Scientist: The target is a DUF4440 domain-containing protein from Actinomycetes: MFEEIQEKYREAFNSGDVDALLDNYAQHGLTVVEPGVALSRSDDLREAMVTYFAEAKPRTDYEFVHTYVAGDVALVVTEWSLEEQGPDGGRETQRGRATDVLVREQDGKWRFAVDNRFGSR

The starting nanobody, numbered sequentially like the target, is: QVQLQESGGGLVQAGGSLRLSCAASGYTIILIRMAWYRQAPGKEREFVAAIRLSGITDYADSVKGRFTISRDNAKNTVYLQMNSLKPEDTAVYYCAARNVFSSLPYHYWGQGTQVTVSS

The predicted pose of the binder on its target:
């Protein structure tokens, strides 16, 4: 059930809890940071997330579009919104469509193998 | 907080060259896009050049072929090699950068460095 993992992600994101957010990622999970470029989990990535959350105070929401399950692998399509604060304190909202790959790990939990907020771009 | 610091500005004769640098310091950060803008007295700040984490570059038409942007990702530093400088290139040059996670065009701005091209 993908509602649980998506709500866990949203709650961690919106509370600024970077470690809880990262717990949603599978071993060797990737986050896509621009079309064609992905970063793997690292101490540097974690610290960059801490910096971003502190400065931009982002908030996210989502809506399911499609879900495809093949055994322990899933493709989850969502439409997302992201509100974040700029350097002058003004807030702006962006929207997009994500195509995420999830895997069910040995503990039975679904986690992000590829977190792709750019969709097919 | 993350700070951007420009350096390398100065006074140069027309036809000369300068190399600008901008380093991000403070907390650990990953910058998806770094860029140079400039502002001449009485004019709007205008785009000069940008470079993505991937190495893809973009230039304003007025500087194509004369300016080259590059970056050192390990040092979070961006460079602007300015050749064949003209008096109309005189401006305060600003470094700008976007955090890898941000959707805003640019999140951080430097204080600027003066470039003056004499005729």
């Amino acid at each position: 059930m993908f509602e649980e993992i998506q709500e866990k992600y949203r709650e961690a994101f919106n509370s600024g809890d970077v470690d809880a957010l990262l717990d949603n990622y599978a071993q060797h999970g990737l986050t896509v940071v621009e079309p064609g470029v992905a970063l793997s989990r690292s101490d540097d990535l974690r610290e960059a997330m801490v910096t971003y959350f502190a400065e931009a105070k982002p908030r996210t929401d989502y809506e399911f579009v499609h879900t495809y399950v093949a055994g322990d692998v899933a493709l989850v399509v969502t439409e997302w919104s992201l509100e974040e604060q700029g350097p002058d304190g003004g807030r702006e909202t962006q929207r997009g469509r994500a195509t995420d790959v999830l895997v069910r790990e040995q503990d039975g939990k679904w986690r992000f193998a590829v977190d792709n907020r750019f969709g097919s771009r | 907080q993350v700070q951007l610091q420009e350096s390398g500005g100065g006074l140069v004769q027309a036809g000369g060259s300068l190399r600008l640098s901008c380093a991000a310091s403070g907390y650990t950060i990953i910058l998806i896009r770094m860029a140079w803008y400039r502002q001449a007295p009485g004019k709007e700040r205008e785009f000069v050049a940008a470079i993505r984490l991937s190495g893809i570059t973009d230039y304003a038409d007025s500087v194509k072929g004369r300016f080259t942007i590059s970056r050192d990702n390990a040092k979070n530093t961006v460079y602007l090699q300015m050749n064949s400088l003209k008096p109309e290139d005189t401006a305060v040059y600003y470094c700008a950068a976007r955090n890898v996670f941000s959707s805003l065009p640019y999140h951080y701005w430097g204080q600027g460095t003066q470039v003056t091209v004499s005729s």

Where does it sit?

Colleague: Every structure and outcome here comes from prediction, with no affinity measured. CDR1 lies along the target's helical stretch around D44 to T51, and CDR2 meets strand residue E34. CDR3 covers the target's hydrophobic L45, A48, M49 and Y52, and extends to E84, E92 and R117.

Scientist: With the start as the reference, what about L53F, V100N and L104Q? Binder L53 grazes target E34, V100 touches V33, and L104 rests against E84 and E92.

Colleague: This variant is predicted to bind more weakly. F53 gains a backbone hydrogen bond to E34, but N100 loses V33 and Q104 loses E92. Reduced nonpolar contact may be responsible.

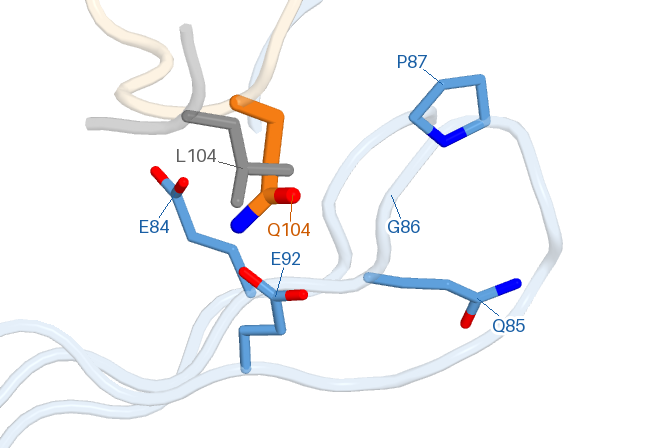
L104Q near target E84 and E92, with the old side chain gray, the new one orange and target residues blue. The close-ups each come from a single predicted structure, whose polar contacts are dashed; the text follows the consensus of the predictions, so the two can differ.

Scientist: And V100P with H107Y? Binder V100 touches V33 and bonds to R117 through its backbone, while H107 skims target E55 and P87.

Colleague: The calculation favors the pair, which becomes the reference. P100 preserves valine's contacts. Y107 lies against E55, A56, G86 and P87 and hydrogen-bonds to the Q85 backbone. Either that fit or proline's stiffening of CDR3 could contribute.

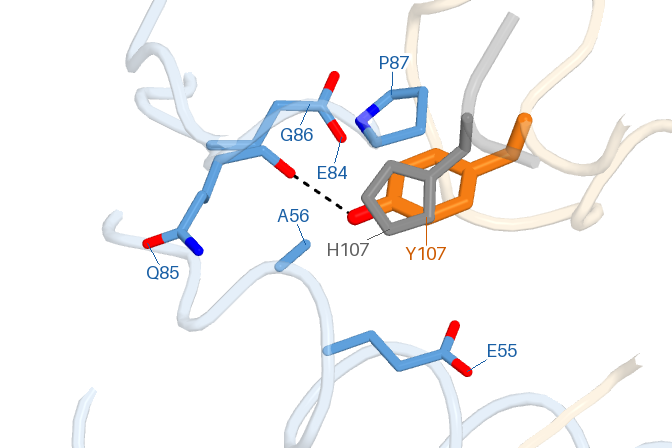
H107Y beside target E55, A56, Q85 and P87.

Scientist: What of F101L and L104S? Binder F101 covers L45, A48, M49 and Y52, while L104 now only brushes the target.

Colleague: They are expected to hurt. S104 adds a backbone bond to E84, but L101 no longer reaches L45, perhaps filling that hydrophobic patch less fully.

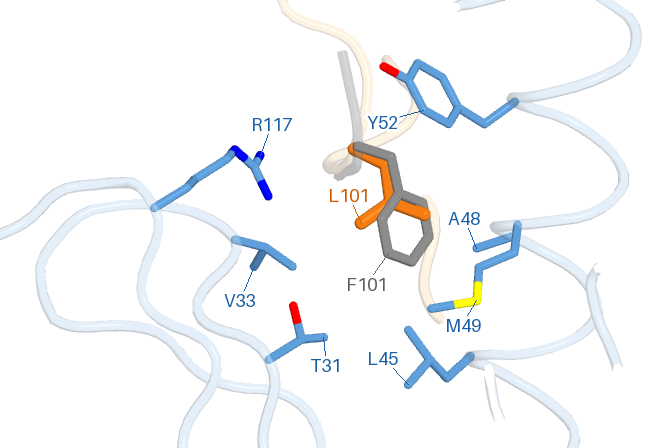
F101L among target L45, A48, M49 and Y52.

Scientist: How about T28N, I29Y and Y107T? Binder T28 hydrogen-bonds to E47, I29 touches A48, and Y107 spans E55 to P87.

Colleague: This variant is predicted to bind more tightly, and all three edits carry forward. N28 bonds to E47 through its backbone, and Y29 spreads over D44, E47, A48 and T51. T107 gives up nearly all the tyrosine's contacts, so the broader cover of the helix plausibly outweighs that loss.

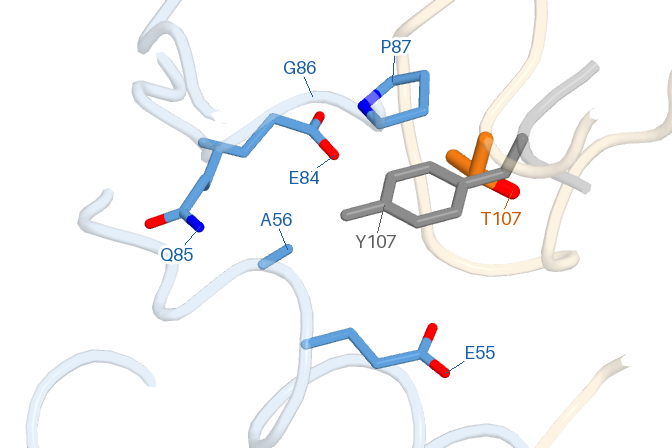
Y107T near target E55, A56 and P87.

Scientist: And L53R with L104H? The binder's L53 backbone bonds to E34, and L104 again meets E84 and E92.

Colleague: The calculation disfavors them. H104 touches P87 and hydrogen-bonds to E92, but R53 loses the E34 bond, and neighboring R52 stops resting on E34. A looser CDR2 may be the cost.

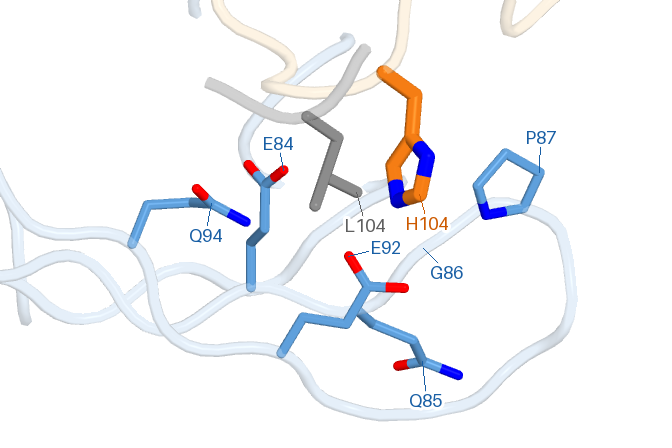
L104H near target E84, P87 and E92.

Scientist: What do N28M and I32V do? Binder N28 has its backbone bond to E47, and I32 contacts V33 and E34.

Colleague: Predicted binding is about unchanged, so the reference stays. M28 only grazes the helix, and V32 retains just V33. The lost contacts seem dispensable here.

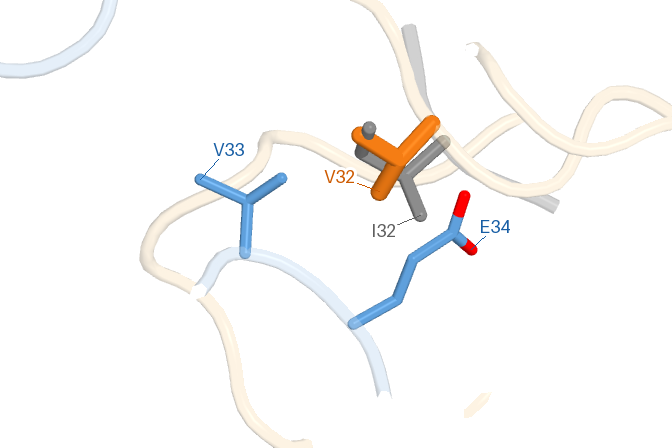
I32V beside target V33 and E34.

Scientist: What about Y29L, S103L and T107Y? Binder Y29 covers the helix, S103 touches Q94 and bonds to E84 and R117, and T107 skims P87.

Colleague: Weaker binding is predicted. L103 reaches W80, L82 and F118, and Y107 regains the Q85 backbone, yet L29 keeps only A48. That suggests the ring at 29 matters more than those gains.

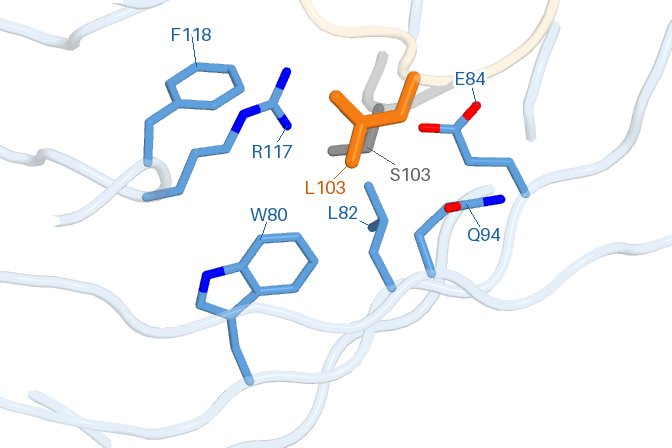
S103L among target W80, L82, Q94 and F118.

Scientist: And N28T, F101L and S103L together? Binder N28 bonds to E47, F101 covers T31 and the helical patch, and S103 links E84, Q94 and R117.

Colleague: The calculation finds little difference, and the reference stands. T28 adds a hydrogen bond to E47, L101 loses T31 and L45, and L103 gains W80, L82 and F118. The gains and losses may cancel.

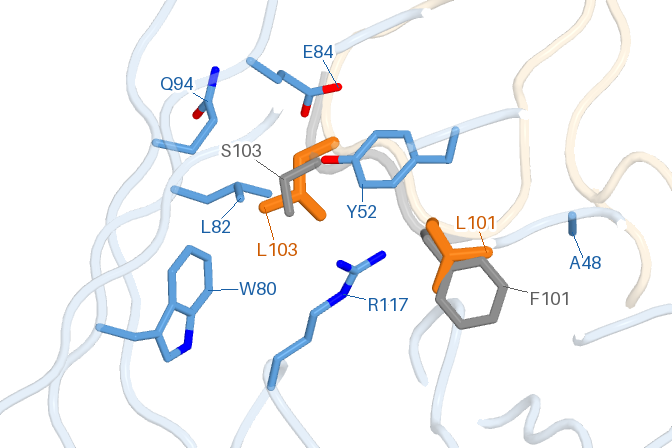
F101L and S103L near target Y52, W80 and L82.

Scientist: How do P100Y and S103N fare? Binder P100 sits against V33 and A48, and S103 against Q94.

Colleague: They are expected to hurt. N103 keeps serine's bonds and adds L82, while Y100 trades A48 for E34. Losing proline's rigidity might matter, but the contacts give no clear explanation.

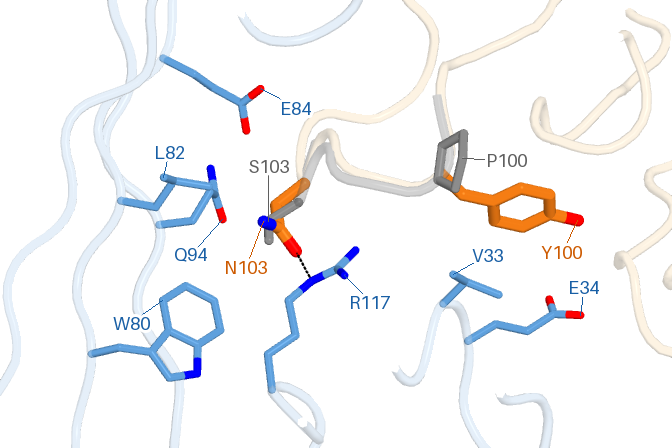
S103N and P100Y near target V33, E34, L82 and Q94.

Scientist: What about N99V and L104T? Binder N99 hydrogen-bonds to the A48 backbone and touches Y52, while L104 meets E84 and E92.

Colleague: This variant is predicted to bind more weakly. Neither new residue holds a steady contact, and the nanobody shifts. Valine's side chain cannot hydrogen-bond as asparagine's does, so an anchor may be gone.

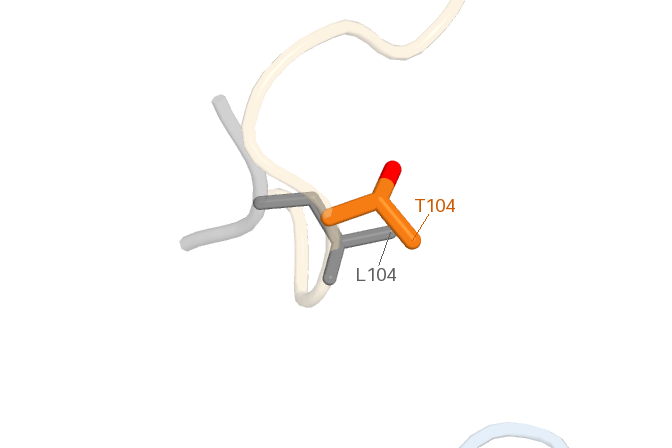
L104T, with the old binder laid onto the new pose.

Scientist: And N28T with I32L? Binder N28 bonds to E47, and I32 leans on V33 and E34.

Colleague: The pair is disfavored by the calculation. T28 scarcely reaches E47, and L32 has no stable contact. Leucine branches farther from the backbone than isoleucine or valine, which may suit this strand poorly.

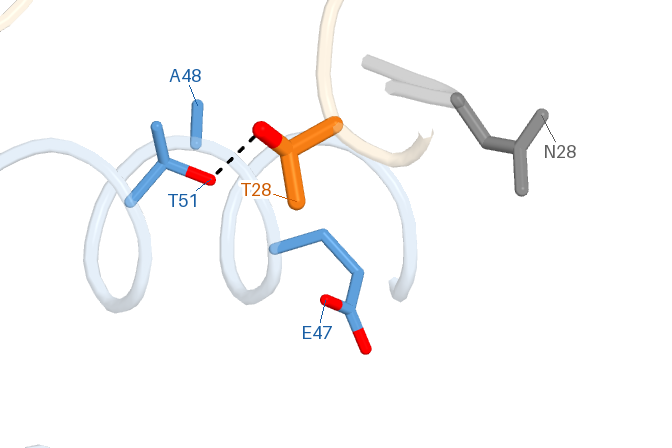
N28T near target E47, A48 and T51, with the old binder laid onto the new pose.

Scientist: What if I32L comes with T107H? Binder I32 touches V33 and E34, and T107 grazes P87.

Colleague: The prediction is weaker binding. L32 keeps only V33, H107 merely brushes E55 and P87, and binder L53 and R98 lose their hydrogen bonds to the strand. Leucine may be unsettling its neighbors, though neither variant isolates it.

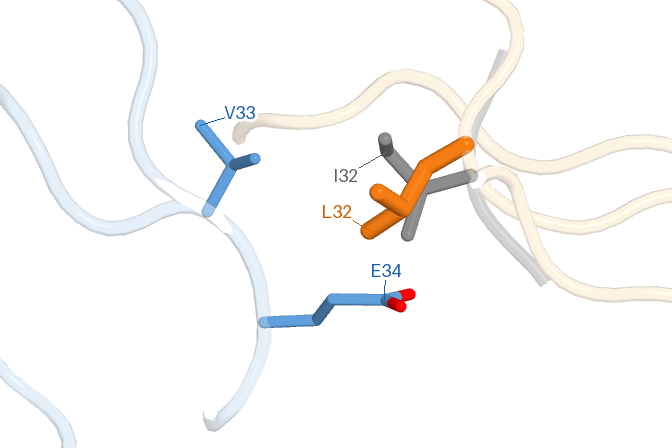
I32L beside target V33 and E34.

Scientist: How about S54D and L104Y? The binder's S54 backbone bonds to E34, and L104 contacts E84 and E92.

Colleague: These are expected to help, and the variant becomes the reference. Y104 keeps leucine's partners and adds G86 and P87, D54 touches V37, and binder R33 forms a salt bridge with E34. The broad ring probably suits this strand and loop, although the edits share the credit.

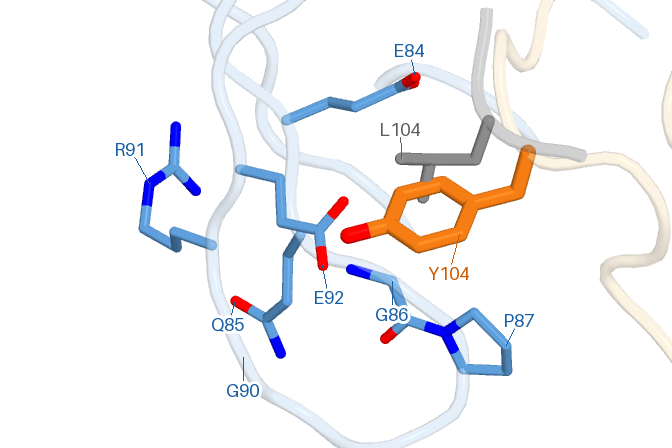
L104Y against target E84, G86, P87 and E92.

Scientist: And P100Y with F101M? Binder P100 touches V33 and A48, and F101 covers L45, A48, M49 and Y52.

Colleague: The calculation disfavors this variant. Y100 reaches into the helical patch, while M101 loses L45 and A48 and picks up target F53. Binder N99 also loses Y52. The tyrosine may compete for space that phenylalanine fills better.

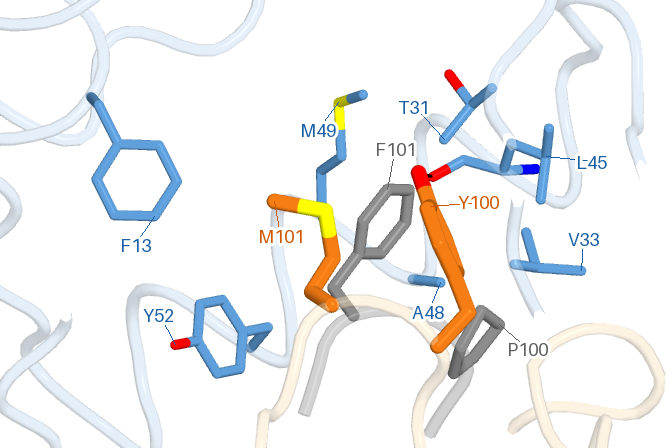
F101M and P100Y among target V33, L45, M49 and Y52.

Scientist: What of R98K and Y104M? Binder R98 hydrogen-bonds to the V33 backbone near target R117, and Y104 spans E84, G86, P87 and E92.

Colleague: Binding is predicted to weaken. K98 loses the bond yet stays near R117's positive charge. M104 gains a backbone bond to E84 but loses P87 and E92. Either edit could be responsible.

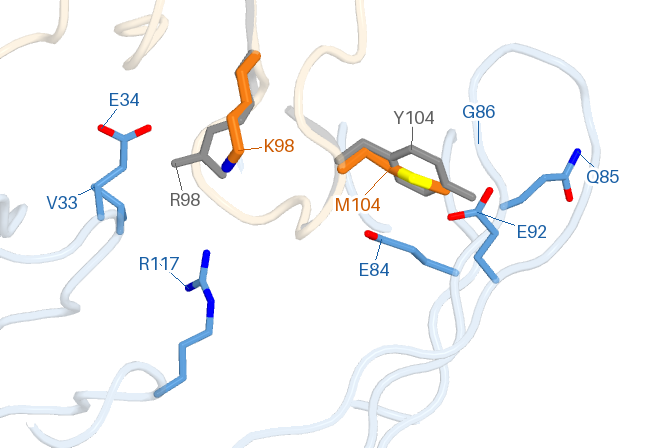
Y104M and R98K near target V33, E84, E92 and R117.

Scientist: And R52G with D54N? Binder R52 hydrogen-bonds to the P35 backbone, and D54 touches V37.

Colleague: They are expected to hurt. N54 still touches V37, but G52 only skims E34. Removing arginine's bond and its positive charge near E34 is a likely cause, and glycine may also loosen CDR2.

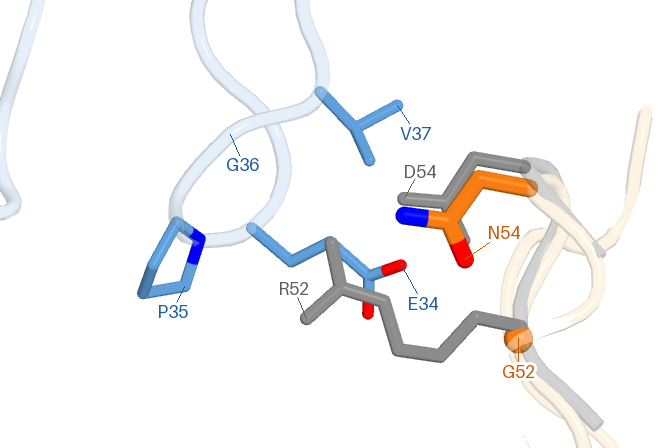
R52G and D54N beside target E34, P35 and V37.

Scientist: What about F101K and S103G? Binder F101 occupies the helical patch, while S103 touches Q94 and bonds to E84.

Colleague: This variant is predicted to bind more weakly. K101 hydrogen-bonds to T31 but loses L45 and A48, and G103 makes backbone bonds to E84 and Q94. Placing a charge in a hydrophobic patch is probably costly.

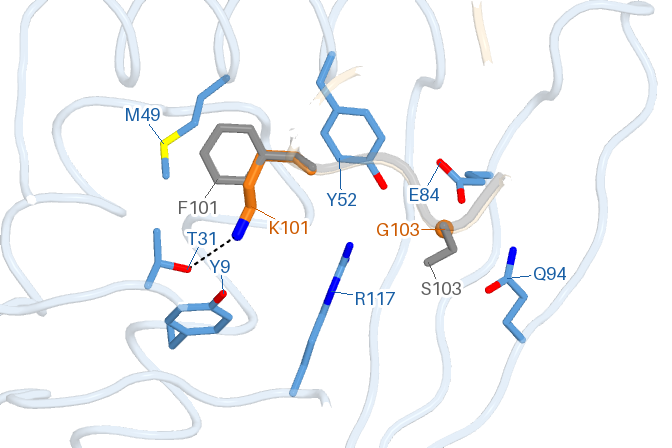
F101K and S103G near target T31, M49, Y52, E84 and Q94.

Scientist: Which design comes out best overall?

Colleague: The one carrying T28N, I29Y, S54D, V100P, L104Y and H107T. It is predicted to bind far more tightly than the start, with a confidently modelled interface: QVQLQESGGGLVQAGGSLRLSCAASGYNYILIRMAWYRQAPGKEREFVAAIRLDGITDYADSVKGRFTISRDNAKNTVYLQMNSLKPEDTAVYYCAARNPFSSYPYTYWGQGTQVTVSS

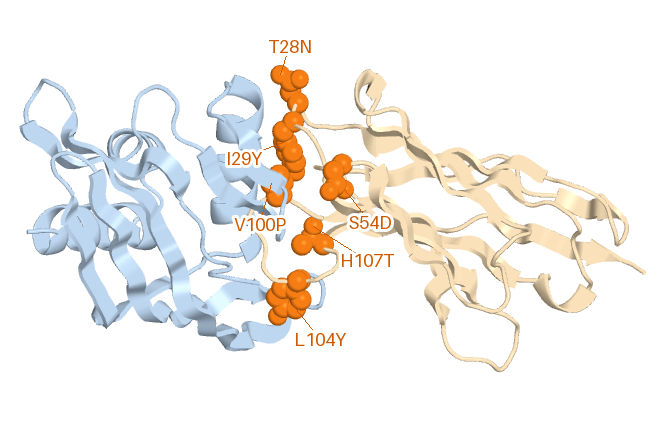
The whole final complex, with the target pale blue, the binder pale orange and side chains that differ from the start as orange spheres.

Scientist: What does this target want from a binder?

Colleague: The predictions favor aromatic rings on the binder: Y29 along the target's helix, F101 in the patch from L45 to Y52, and Y104 across E84, P87 and E92. They also favor proline at 100 and a beta-branched residue at 32, both against target V33. Binder R52, R98 and N99 supply hydrogen bonds to the target's backbone, while R33 pairs with E34.

Binder positions 28, 103 and 107 appear more forgiving. The calculation disfavors variants with leucine at 29 or 32, tyrosine at 100 or lysine at 101, and those that remove the side chains bonding from 52, 98 or 99. Because the edits come in groups, each preference is an inference, and a new contact is best weighed against what the rest of the interface gives up.